# Reshaping a nanobody against a DUF559 domain protein

Target, a DUF559 domain-containing protein from Sphingomonadales: MPRDLSKARELRDNLSLPEGLLWRLLKGSPDGVHFRSQHPIGDYVLDFYCAKAKVAFEIDGIAHDMGDRPERDAARDAWLKGLGIEVVRIPATDVLKSPEDVAESIVRYCKR

Starting binder, a nanobody: EVQLVESGGGLVQAGGSLRLSCVASGIILEDYWMAWYRQPPGNERDWVATIFGDKTEYADSVKGRFTVSRDNAKNTLYLQMNSLEPEDTATYYCWDYDNRIWGQGTLVTVSS

This is the structural model for those sequences.
Amino acid sequence: MPRDLSKARELRDNLSLPEGLLWRLLKGSPDGVHFRSQHPIGDYVLDFYCAKAKVAFEIDGIAHDMGDRPERDAARDAWLKGLGIEVVRIPATDVLKSPEDVAESIVRYCKR
Amino acid sequence: EVQLVESGGGLVQAGGSLRLSCVASGIILEDYWMAWYRQPPGNERDWVATIFGDKTEYADSVKGRFTVSRDNAKNTLYLQMNSLEPEDTATYYCWDYDNRIWGQGTLVTVSS
């Protein structure tokens, strides 16, 4: 398929490198599993969210302010757990090394 | 058809510098997630750096010493390697995440 330059530019502007790399694989609903990127919920925004499985996937580790993740968000995770939403954290380096392997693992996790 | 051709490898003394090139055809590099990997003798390929648009990320082992860049007019990806160490000895590969294509690799040997 021809590559849409305006879509590639939007990914550059709105997502980190590992987030953009992974979203390209998840947005096509692999194996029929649908994901939302930058999903708003309550006062939070989830990196990727699968509503059917109620699992959020959060990309960790490369952000320049990585040492100040607020409390590793124990309060946020507890609040999400109260809604039945599980949070799974994924090292950014795993995505950069093999986004296909990460996407496959995410999809398999959502299908249980 | 997409092709990636690495060059610029060679023998260099520790503390030296070297610039690798990856000339691409069949794609416009600016629009693609691209990476440098390296395979030390007898070891697995390791991720070195990723570039998309103006965004870059580096493995911790090379941060501050290596710089990935792109010349859009020449459709060429570069890896500037400074303060080289014997542990940097490896075959270096250019990688296209979308097409899943490696170049042939270029050997870098850092002597003590």
């Amino acid at each position: 398929m021809p590559r849409d330059l305006s879509k590639a530019r939007e990914l550059r502007d709105n997502l980190s490198l590992p987030e953009g790399l992974l979203w390209r694989l998840l947005k096509g609903s692999p194996d029929g599993v649908h994901f939302r990127s930058q999903h708003p919920i309550g006062d939070y925004v989830l990196d990727f969210y699968c509503a059917k499985a109620k699992v959020a996937f959060e990309i960790d580790g490369i952000a320049h302010d990585m040492g100040d993740r607020p409390e590793r968000d124990a309060a946020r995770d507890a609040w999400l757990k109260g809604l039945g939403i599980e949070v799974v954290r994924i090292p950014a380096t795993d995505v950069l090394k093999s986004p296909e392997d990460v996407a496959e693992s995410i999809v398999r996790y959502c299908k249980r | 058809e997409v092709q990636l051709v690495e060059s610029g490898g060679g023998l260099v003394q520790a503390g030296g510098s070297l610039r690798l090139s990856c000339v691409a055809s069949g794609i416009i590099l600016e629009d693609y997630w691209m990476a440098w990997y390296r395979q030390p003798p007898g070891n697995e390929r390791d991720w070195v750096a990723t570039i998309f648009g103006d965004k870059t990320e580096y493995a911790d082992s090379v941060k501050g010493r290596f710089t990935v860049s792109r010349d859009n007019a020449k459709n060429t990806l570069y890896l500037q390697m400074n303060s080289l160490e014997p542990e940097d000895t490896a075959t270096y590969y250019c990688w296209d995440y979308d097409n899943r294509i490696w170049g042939q690799g270029t050997l870098v040997t850092v002597s003590s």

Residues are numbered sequentially along each chain, so the binder's numbers follow no antibody scheme. Everything said here about structure or binding is computed; none of it has been measured.

The site on the target is mostly helical. Leu11, Leu17, Gly20 and Leu21 form a greasy surface, with Arg24 at its edge. Leu96, Lys97, Pro99 and Glu100 lie on another helical stretch, and the N-terminal segment adds the basic Arg3. In the starting model, the binder's Trp33 (CDR1) covers the leucine surface, CDR2 reaches Leu17 and Arg12, and CDR3 places Asp98 near Arg3 and Arg24, and Arg100 against Glu100. Each trial below modifies the running best, which changes only when a variant is predicted to bind better.

## Trial 1: W33Y

As for W33Y, the binder ends up binding far better, by prediction, and becomes the running best. The binder's Trp33, in CDR1, touches the target's Leu11, Leu17, Gly20, Leu21 and Arg24. Tyr33 keeps all of these but Leu11, while Phe52 lets go of Ala8. The contacts alone don't explain the gain; perhaps a smaller aromatic ring with a polar hydroxyl suits this surface better.

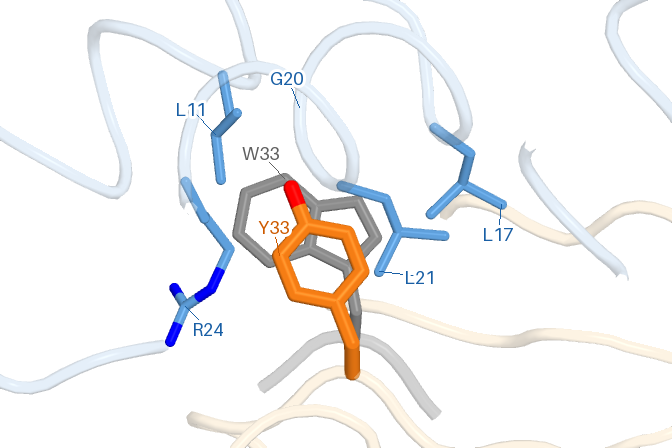
W33Y, with the old side chain in gray, the new one in orange and the target's Leu11, Leu17, Gly20, Leu21 and Arg24 in blue. Only one of the repeated predictions is pictured each time, with dashes for its possible hydrogen bonds; some don't hold up in repeat predictions, and the text doesn't count them.

## Trial 2: F52W/D98W

Once F52W/D98W is introduced, the binder becomes a far weaker binder in the prediction, and the running best stays. Phe52 (CDR2) had rested against the target's Leu17, and Asp98 (CDR3) had formed a salt bridge with its Arg24. The model can't place the variant with confidence. Tryptophan carries no charge to pair with Arg24, which may contribute, but the two substitutions can't be separated.

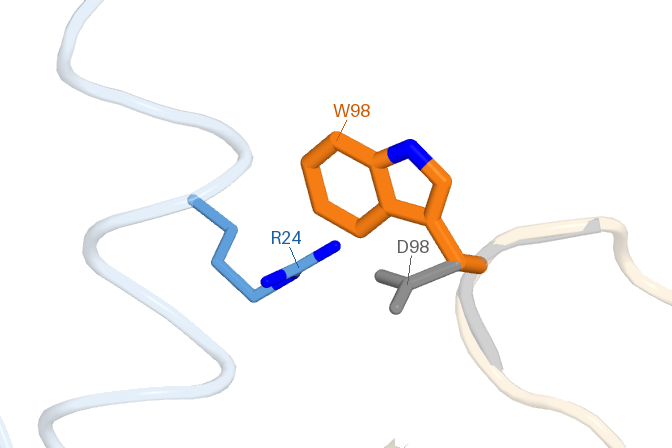
D98W laid onto the earlier design's pose, with the target's Arg24.

## Trial 3: Y97R/D98Y

Per the model, binding after Y97R/D98Y, relative to the running best, moves sharply downward, so the running best is unchanged. Both positions are in CDR3. Tyr97 had touched the target's Leu21 and Pro99 and hydrogen-bonded to the backbone of Leu96; Asp98 had paired with Arg24. No reliable placement emerges for the variant. Together the substitutions add a positive charge and remove a negative one near Arg24, a likely source of repulsion.

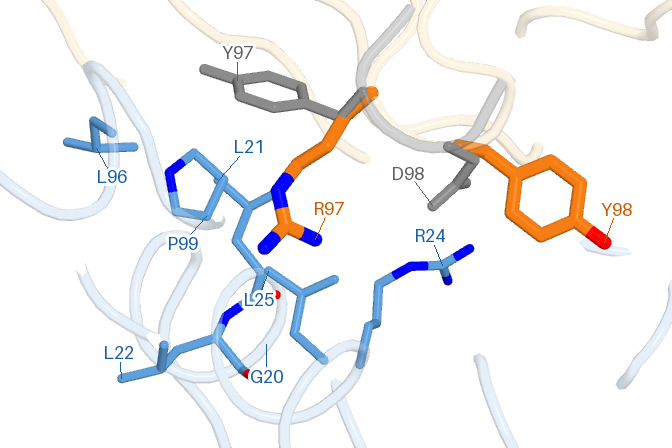
Y97R/D98Y laid onto the earlier design's pose, with target residues including Leu21, Arg24, Leu96 and Pro99.

## Trial 4: F52Y

For variant F52Y, predicted target affinity versus the running best is lower, and the substitution is dropped. In CDR2, Phe52 had met only the target's Leu17. Tyr52 keeps that contact and adds a hydrogen bond to Arg12, while the binder's Lys55 gains Asp13. On paper this is a richer interface, so the contacts don't explain the loss.

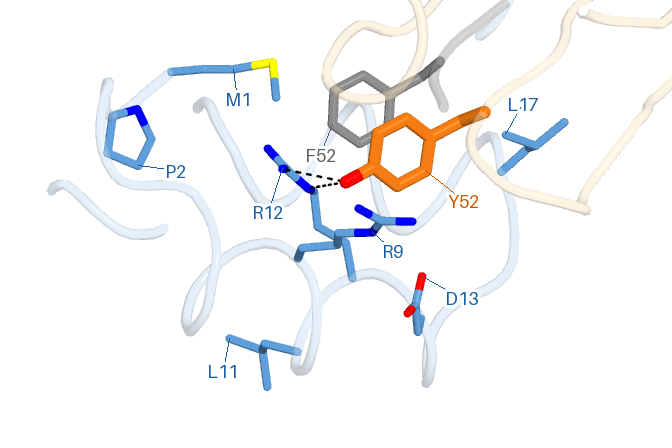
F52Y, with target residues including Arg12, Asp13 and Leu17.

## Trial 5: Y97L

Checked in silico, Y97L looks like a wash, and the running best stays. Leu97, in CDR3, still meets the target's Leu21 and adds Leu25, but gives up Pro99 and the hydrogen bond to the Leu96 backbone. Elsewhere, the binder's Tyr33 gains a hydrogen bond to the Leu21 backbone, while Thr50 loses Leu96 and Phe52 loses Leu17. Leucine's greasy side chain probably suits these nonpolar neighbors well enough to offset the losses.

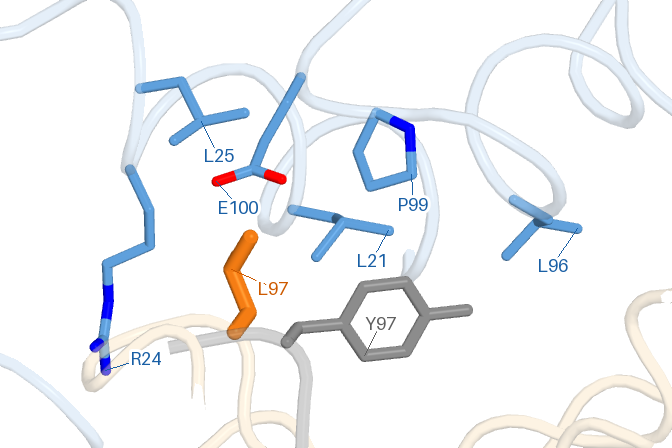
Y97L, with target residues including Leu21, Leu25, Leu96 and Pro99.

## Trial 6: E30S/D31E

As for E30S/D31E, the binder ends up binding about as well as before, according to the prediction, and the running best is kept. Both residues are in CDR1. Glu30 had no steady contact with the target, and neither does Ser30. Asp31 had only a marginal contact with Arg3, which Glu31 doesn't hold. With so little at stake in the contacts, a neutral result is unsurprising, and position 31 remains acidic.

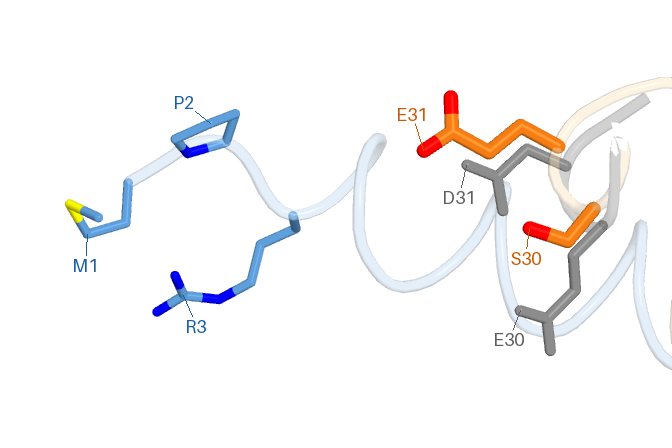
E30S/D31E, with the target's Met1, Pro2 and Arg3.

## Trial 7: K55L/T56I

Once K55L/T56I is introduced, the binder becomes a far weaker binder, as modelled, and the running best stands. In CDR2, Lys55 had touched the target's Arg12 and Leu17 and hydrogen-bonded to the backbone of Leu15. Leu55 keeps only Leu17. Position 56 grazes Leu17 either way. The framework residues Tyr37 and Trp47 pick up Lys97 and Thr93, evidently without compensating. Leucine can't replace lysine's hydrogen bond, a plausible part of the cost.

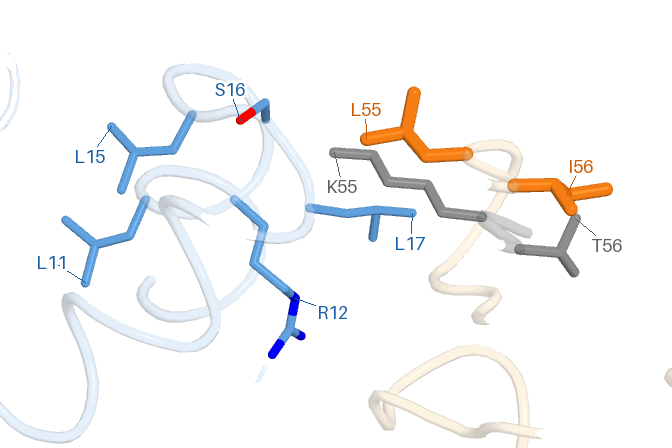
K55L/T56I, with target residues including Arg12, Leu15 and Leu17.

## Trial 8: Y33S

Per the model, binding after Y33S, relative to the running best, moves steeply downward, and Tyr33 stays. This CDR1 tyrosine had spanned the target's Leu17, Gly20, Leu21 and Arg24. With serine, the model no longer settles on a trustworthy arrangement. Serine is small and has no aromatic ring, so it probably can't cover this greasy surface.

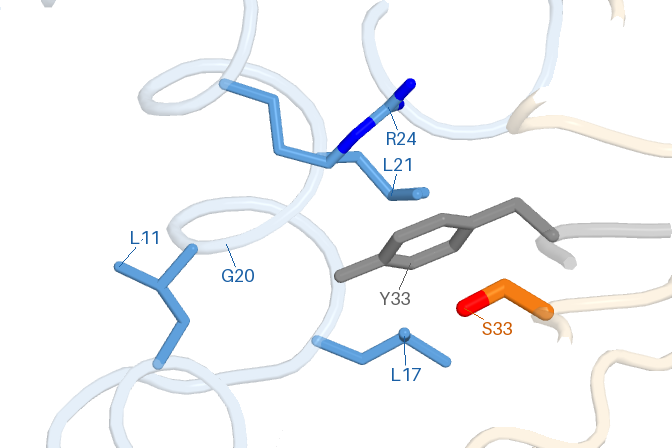
Y33S, with the target's Leu11, Leu17, Gly20, Leu21 and Arg24.

## Trial 9: K55F/D98Q

For variant K55F/D98Q, predicted target affinity versus the running best is far lower, and neither substitution is carried forward. Lys55 (CDR2) had its hydrogen bond to the target's Leu15 backbone and its contacts with Arg12 and Leu17; Asp98 (CDR3) had its salt bridge with Arg24. The variant's pose is too uncertain to read. Phenylalanine can't supply the hydrogen bond, and glutamine has no charge for Arg24; either loss could matter.

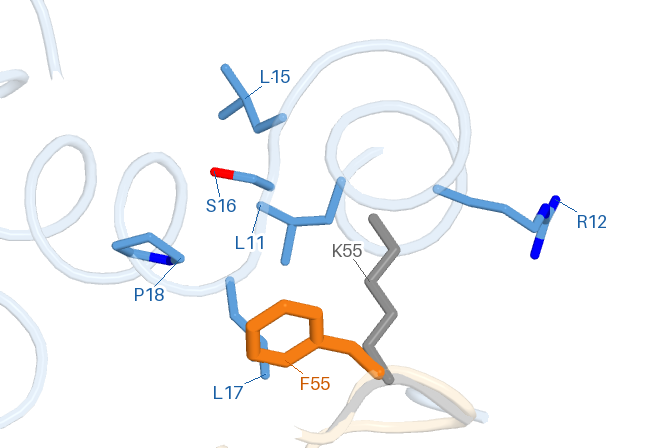
K55F laid onto the earlier design's pose, with target residues including Arg12, Leu15 and Leu17.

## Trial 10: D31Y

Checked in silico, D31Y looks like a severe binder downgrade, and the running best is unchanged. Asp31, in CDR1, had made only slight contact with the target's Arg3, and the tyrosine variant yields no dependable pose. The old contact is too small to account for so large a drop. One inference is that a bulky, uncharged ring fits poorly where a small acidic residue sat near a basic one.

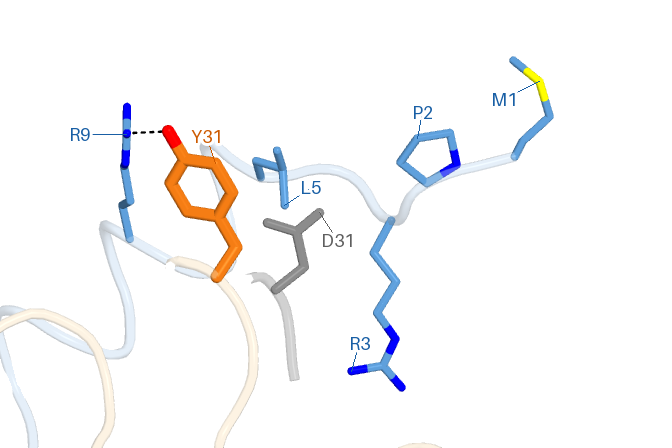
D31Y, with target residues including Arg3, Leu5 and Arg9.

## Trial 11: F52I/T56E

As for F52I/T56E, the binder ends up binding far worse in the prediction, and the running best remains. In CDR2, Phe52 had touched the target's Leu17, which Thr56 merely brushed. The model finds no convincing placement for the pair. Glutamate brings a charge close to a greasy leucine, which may hurt, but nothing here separates it from the isoleucine.

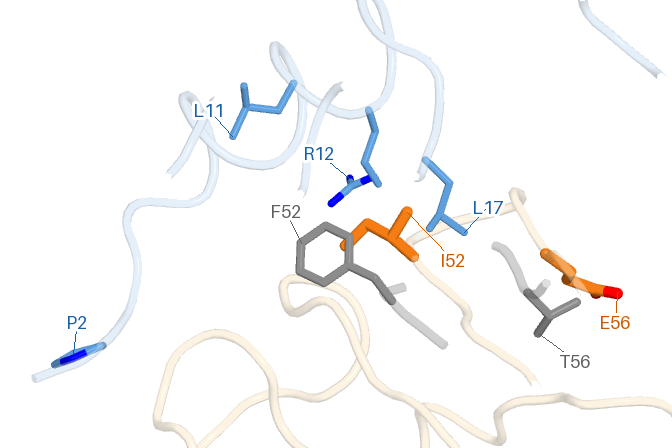
F52I/T56E, with the target's Pro2, Leu11, Arg12 and Leu17.

## Trial 12: E57L/Y97R

Once E57L/Y97R is introduced, the binder becomes a far weaker binder, the model predicts, and the running best holds. Glu57 (CDR2) had lain against the target's Leu17 and Leu96, while Tyr97 (CDR3) had contacted Leu21 and Pro99 and hydrogen-bonded to the Leu96 backbone. The variant's pose can't be trusted. Arginine's charge is probably unwelcome among those nonpolar side chains, though the share owed to E57L is unknown.

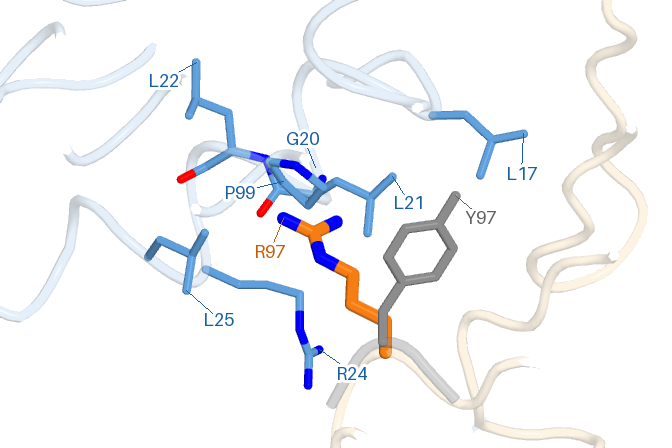
Y97R laid onto the earlier design's pose, with target residues including Leu21, Arg24, Leu25 and Pro99.

## Trial 13: I28Q/F52G

Per the model, binding after I28Q/F52G, relative to the running best, moves clearly upward, and this variant becomes the running best. Position 28 (CDR1) has no steady target contact before or after. In CDR2, Phe52's contact with the target's Leu17 shrinks to light touches on Ala8, Leu11 and Leu17. Meanwhile CDR1 gains: Glu30 forms a salt bridge and a backbone-to-backbone hydrogen bond with Arg9, and Asp31 a backbone-to-backbone hydrogen bond with Ala8. Tyr37 loses its bond to the Leu96 backbone. Removing bulk at position 52 may let CDR1 settle closer, but I28Q came along too.

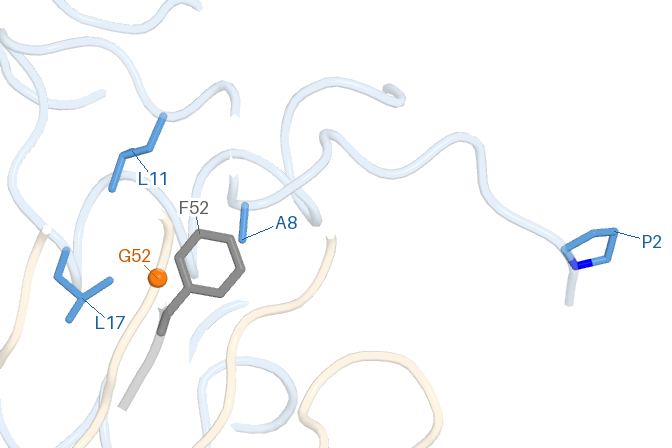
F52G, with the target's Pro2, Ala8, Leu11 and Leu17.

## Trial 14: Y97W

For variant Y97W, predicted target affinity versus the running best is far lower, and Tyr97 is retained. In CDR3 it touches the target's Leu21 and Pro99 and hydrogen-bonds to the Leu96 backbone. No credible pose is found for tryptophan. Its larger ring system may simply be too big for this spot.

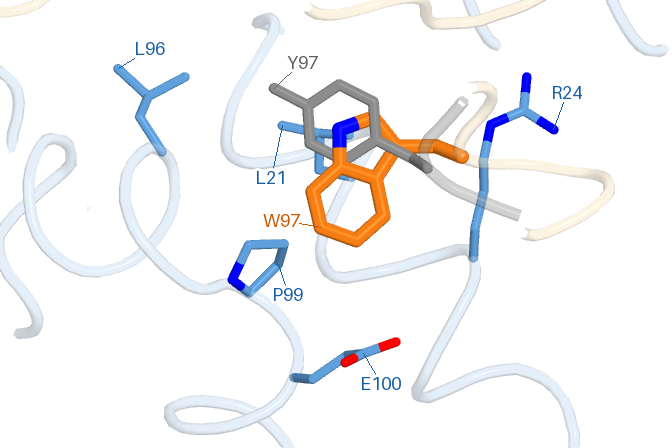
Y97W, with the target's Leu21, Arg24, Leu96, Pro99 and Glu100.

## Trial 15: T50N/G53Y

Checked in silico, T50N/G53Y looks like a major binder downgrade, and the running best stays. Both residues are in CDR2. Thr50 had touched the target's Leu17 and Leu96, and Gly53 had shared a backbone-to-backbone hydrogen bond with Ala8. The variant's placement is unresolved. A large side chain in place of glycine could crowd that close approach, but T50N may also contribute.

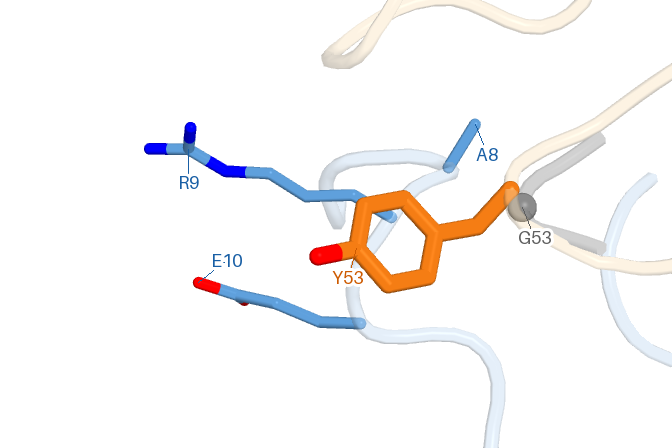
G53Y laid onto the earlier design's pose, with the target's Ala8, Arg9 and Glu10.

## Trial 16: G53N/Y97F

As for G53N/Y97F, the binder ends up binding far worse, by computation, and the running best is kept. In CDR2, Asn53 trades Gly53's backbone bond with the target's Ala8 for contacts and hydrogen bonds at Arg12. In CDR3, Phe97 keeps Leu21 and Pro99 but loses the bond to the Leu96 backbone. Glu30 and Asp31 also lose their bonds to Arg9 and Ala8. The missing Leu96 bond is probably not the whole story, since Y97L alone gave it up at no predicted cost.

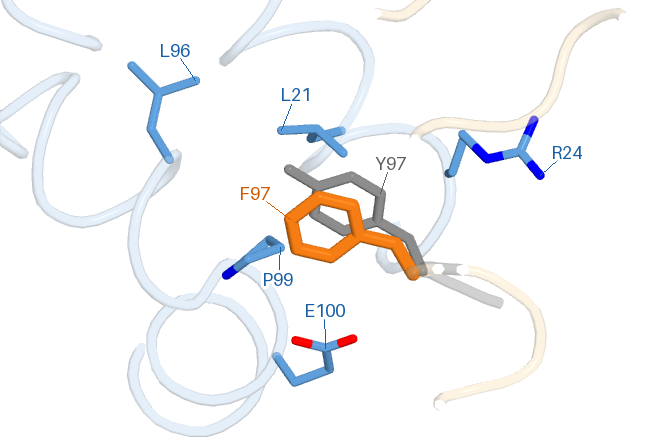
Y97F, with the target's Leu21, Arg24, Leu96, Pro99 and Glu100.

## Trial 17: M34I/Y97L

Once M34I/Y97L is introduced, the binder becomes a tighter binder, according to the model, and the running best moves to this variant. Position 34 (CDR1) has no steady target contact before or after. In CDR3, Leu97 gives up the Leu96 backbone bond but touches the target's Leu21, Arg24, Leu25 and Pro99. The whole pose shifts: Gln28 now reaches Met1 and Arg3, while Glu30 and Asp31 lose their bonds to Arg9 and Ala8. Leucine's greasy fit may help, but Y97L alone was neutral in an earlier background, so the credit stays shared.

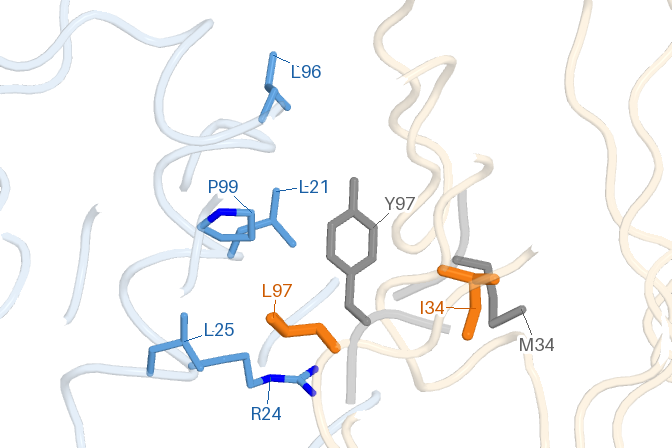
M34I/Y97L, with the target's Leu21, Arg24, Leu25, Leu96 and Pro99.

## Trial 18: D31N/E57R

Per the model, binding after D31N/E57R, relative to the running best, moves far downward, and the substitutions are rejected. In the shifted pose, Asp31 (CDR1) forms a salt bridge with the target's Arg3 and a hydrogen bond to the Asp4 backbone; Glu57 (CDR2) touches Leu17 and Leu96. The variant has no pose worth interpreting. Asparagine lacks the charge to pair with Arg3, a likely cost, though E57R may add its own.

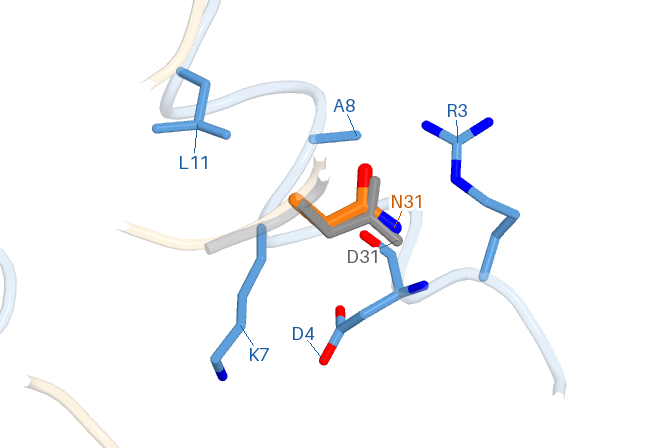
D31N laid onto the earlier design's pose, with the target's Arg3, Asp4, Lys7, Ala8 and Leu11.

## The final design

The overall best is the variant from Trial 17, predicted to bind far better than the start. It carries I28Q, W33Y, M34I, F52G and Y97L.

Final binder: EVQLVESGGGLVQAGGSLRLSCVASGIQLEDYYIAWYRQPPGNERDWVATIGGDKTEYADSVKGRFTVSRDNAKNTLYLQMNSLEPEDTATYYCWDLDNRIWGQGTLVTVSS

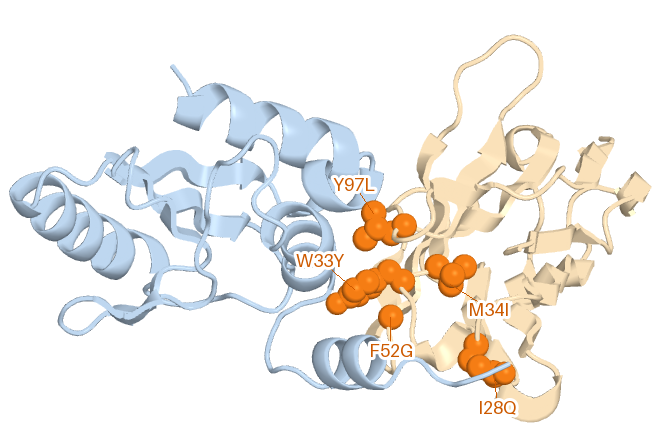
The whole final complex, with the target in pale blue, the binder in pale orange and the side chains that differ from the start as orange spheres.

## What this target wants from a binder

The predictions favor a tyrosine at position 33, lying over the target's Leu11, Leu17, Gly20, Leu21 and Arg24. Tryptophan is predicted to be much poorer there, and so is serine.

At position 97, near Leu21, Leu25 and Pro99, they favor leucine or tyrosine. Tryptophan is strongly disfavored. Arginine and phenylalanine appeared only in losing pairs, so their own effects are less certain.

Charge matters around the greasy center. Asp98 faces Arg24, and every variant replacing it fared far worse, though always with a second substitution. Position 31, near Arg3, seems to want an acid: glutamate was tolerated alongside E30S, tyrosine was not, and asparagine failed in a pair. Arg100 pairs with the target's Glu100 and was never varied.

In CDR2, Lys55 looks worth keeping for its hydrogen bonds to the target's backbone, although both replacements came in pairs. Position 52 appears to favor glycine over larger residues, with the caveat that glycine arrived with I28Q. Thr50, Gly53 and Glu57 are best left alone until tested singly, as are the separate contributions of Gln28 and Ile34.

What to avoid, on these predictions, is excess bulk at positions 52 and 97, loss of the aromatic ring at 33, and loss of negative charge opposite the target's arginines. Added contacts are no guarantee either: F52Y gained some and was still predicted to bind worse.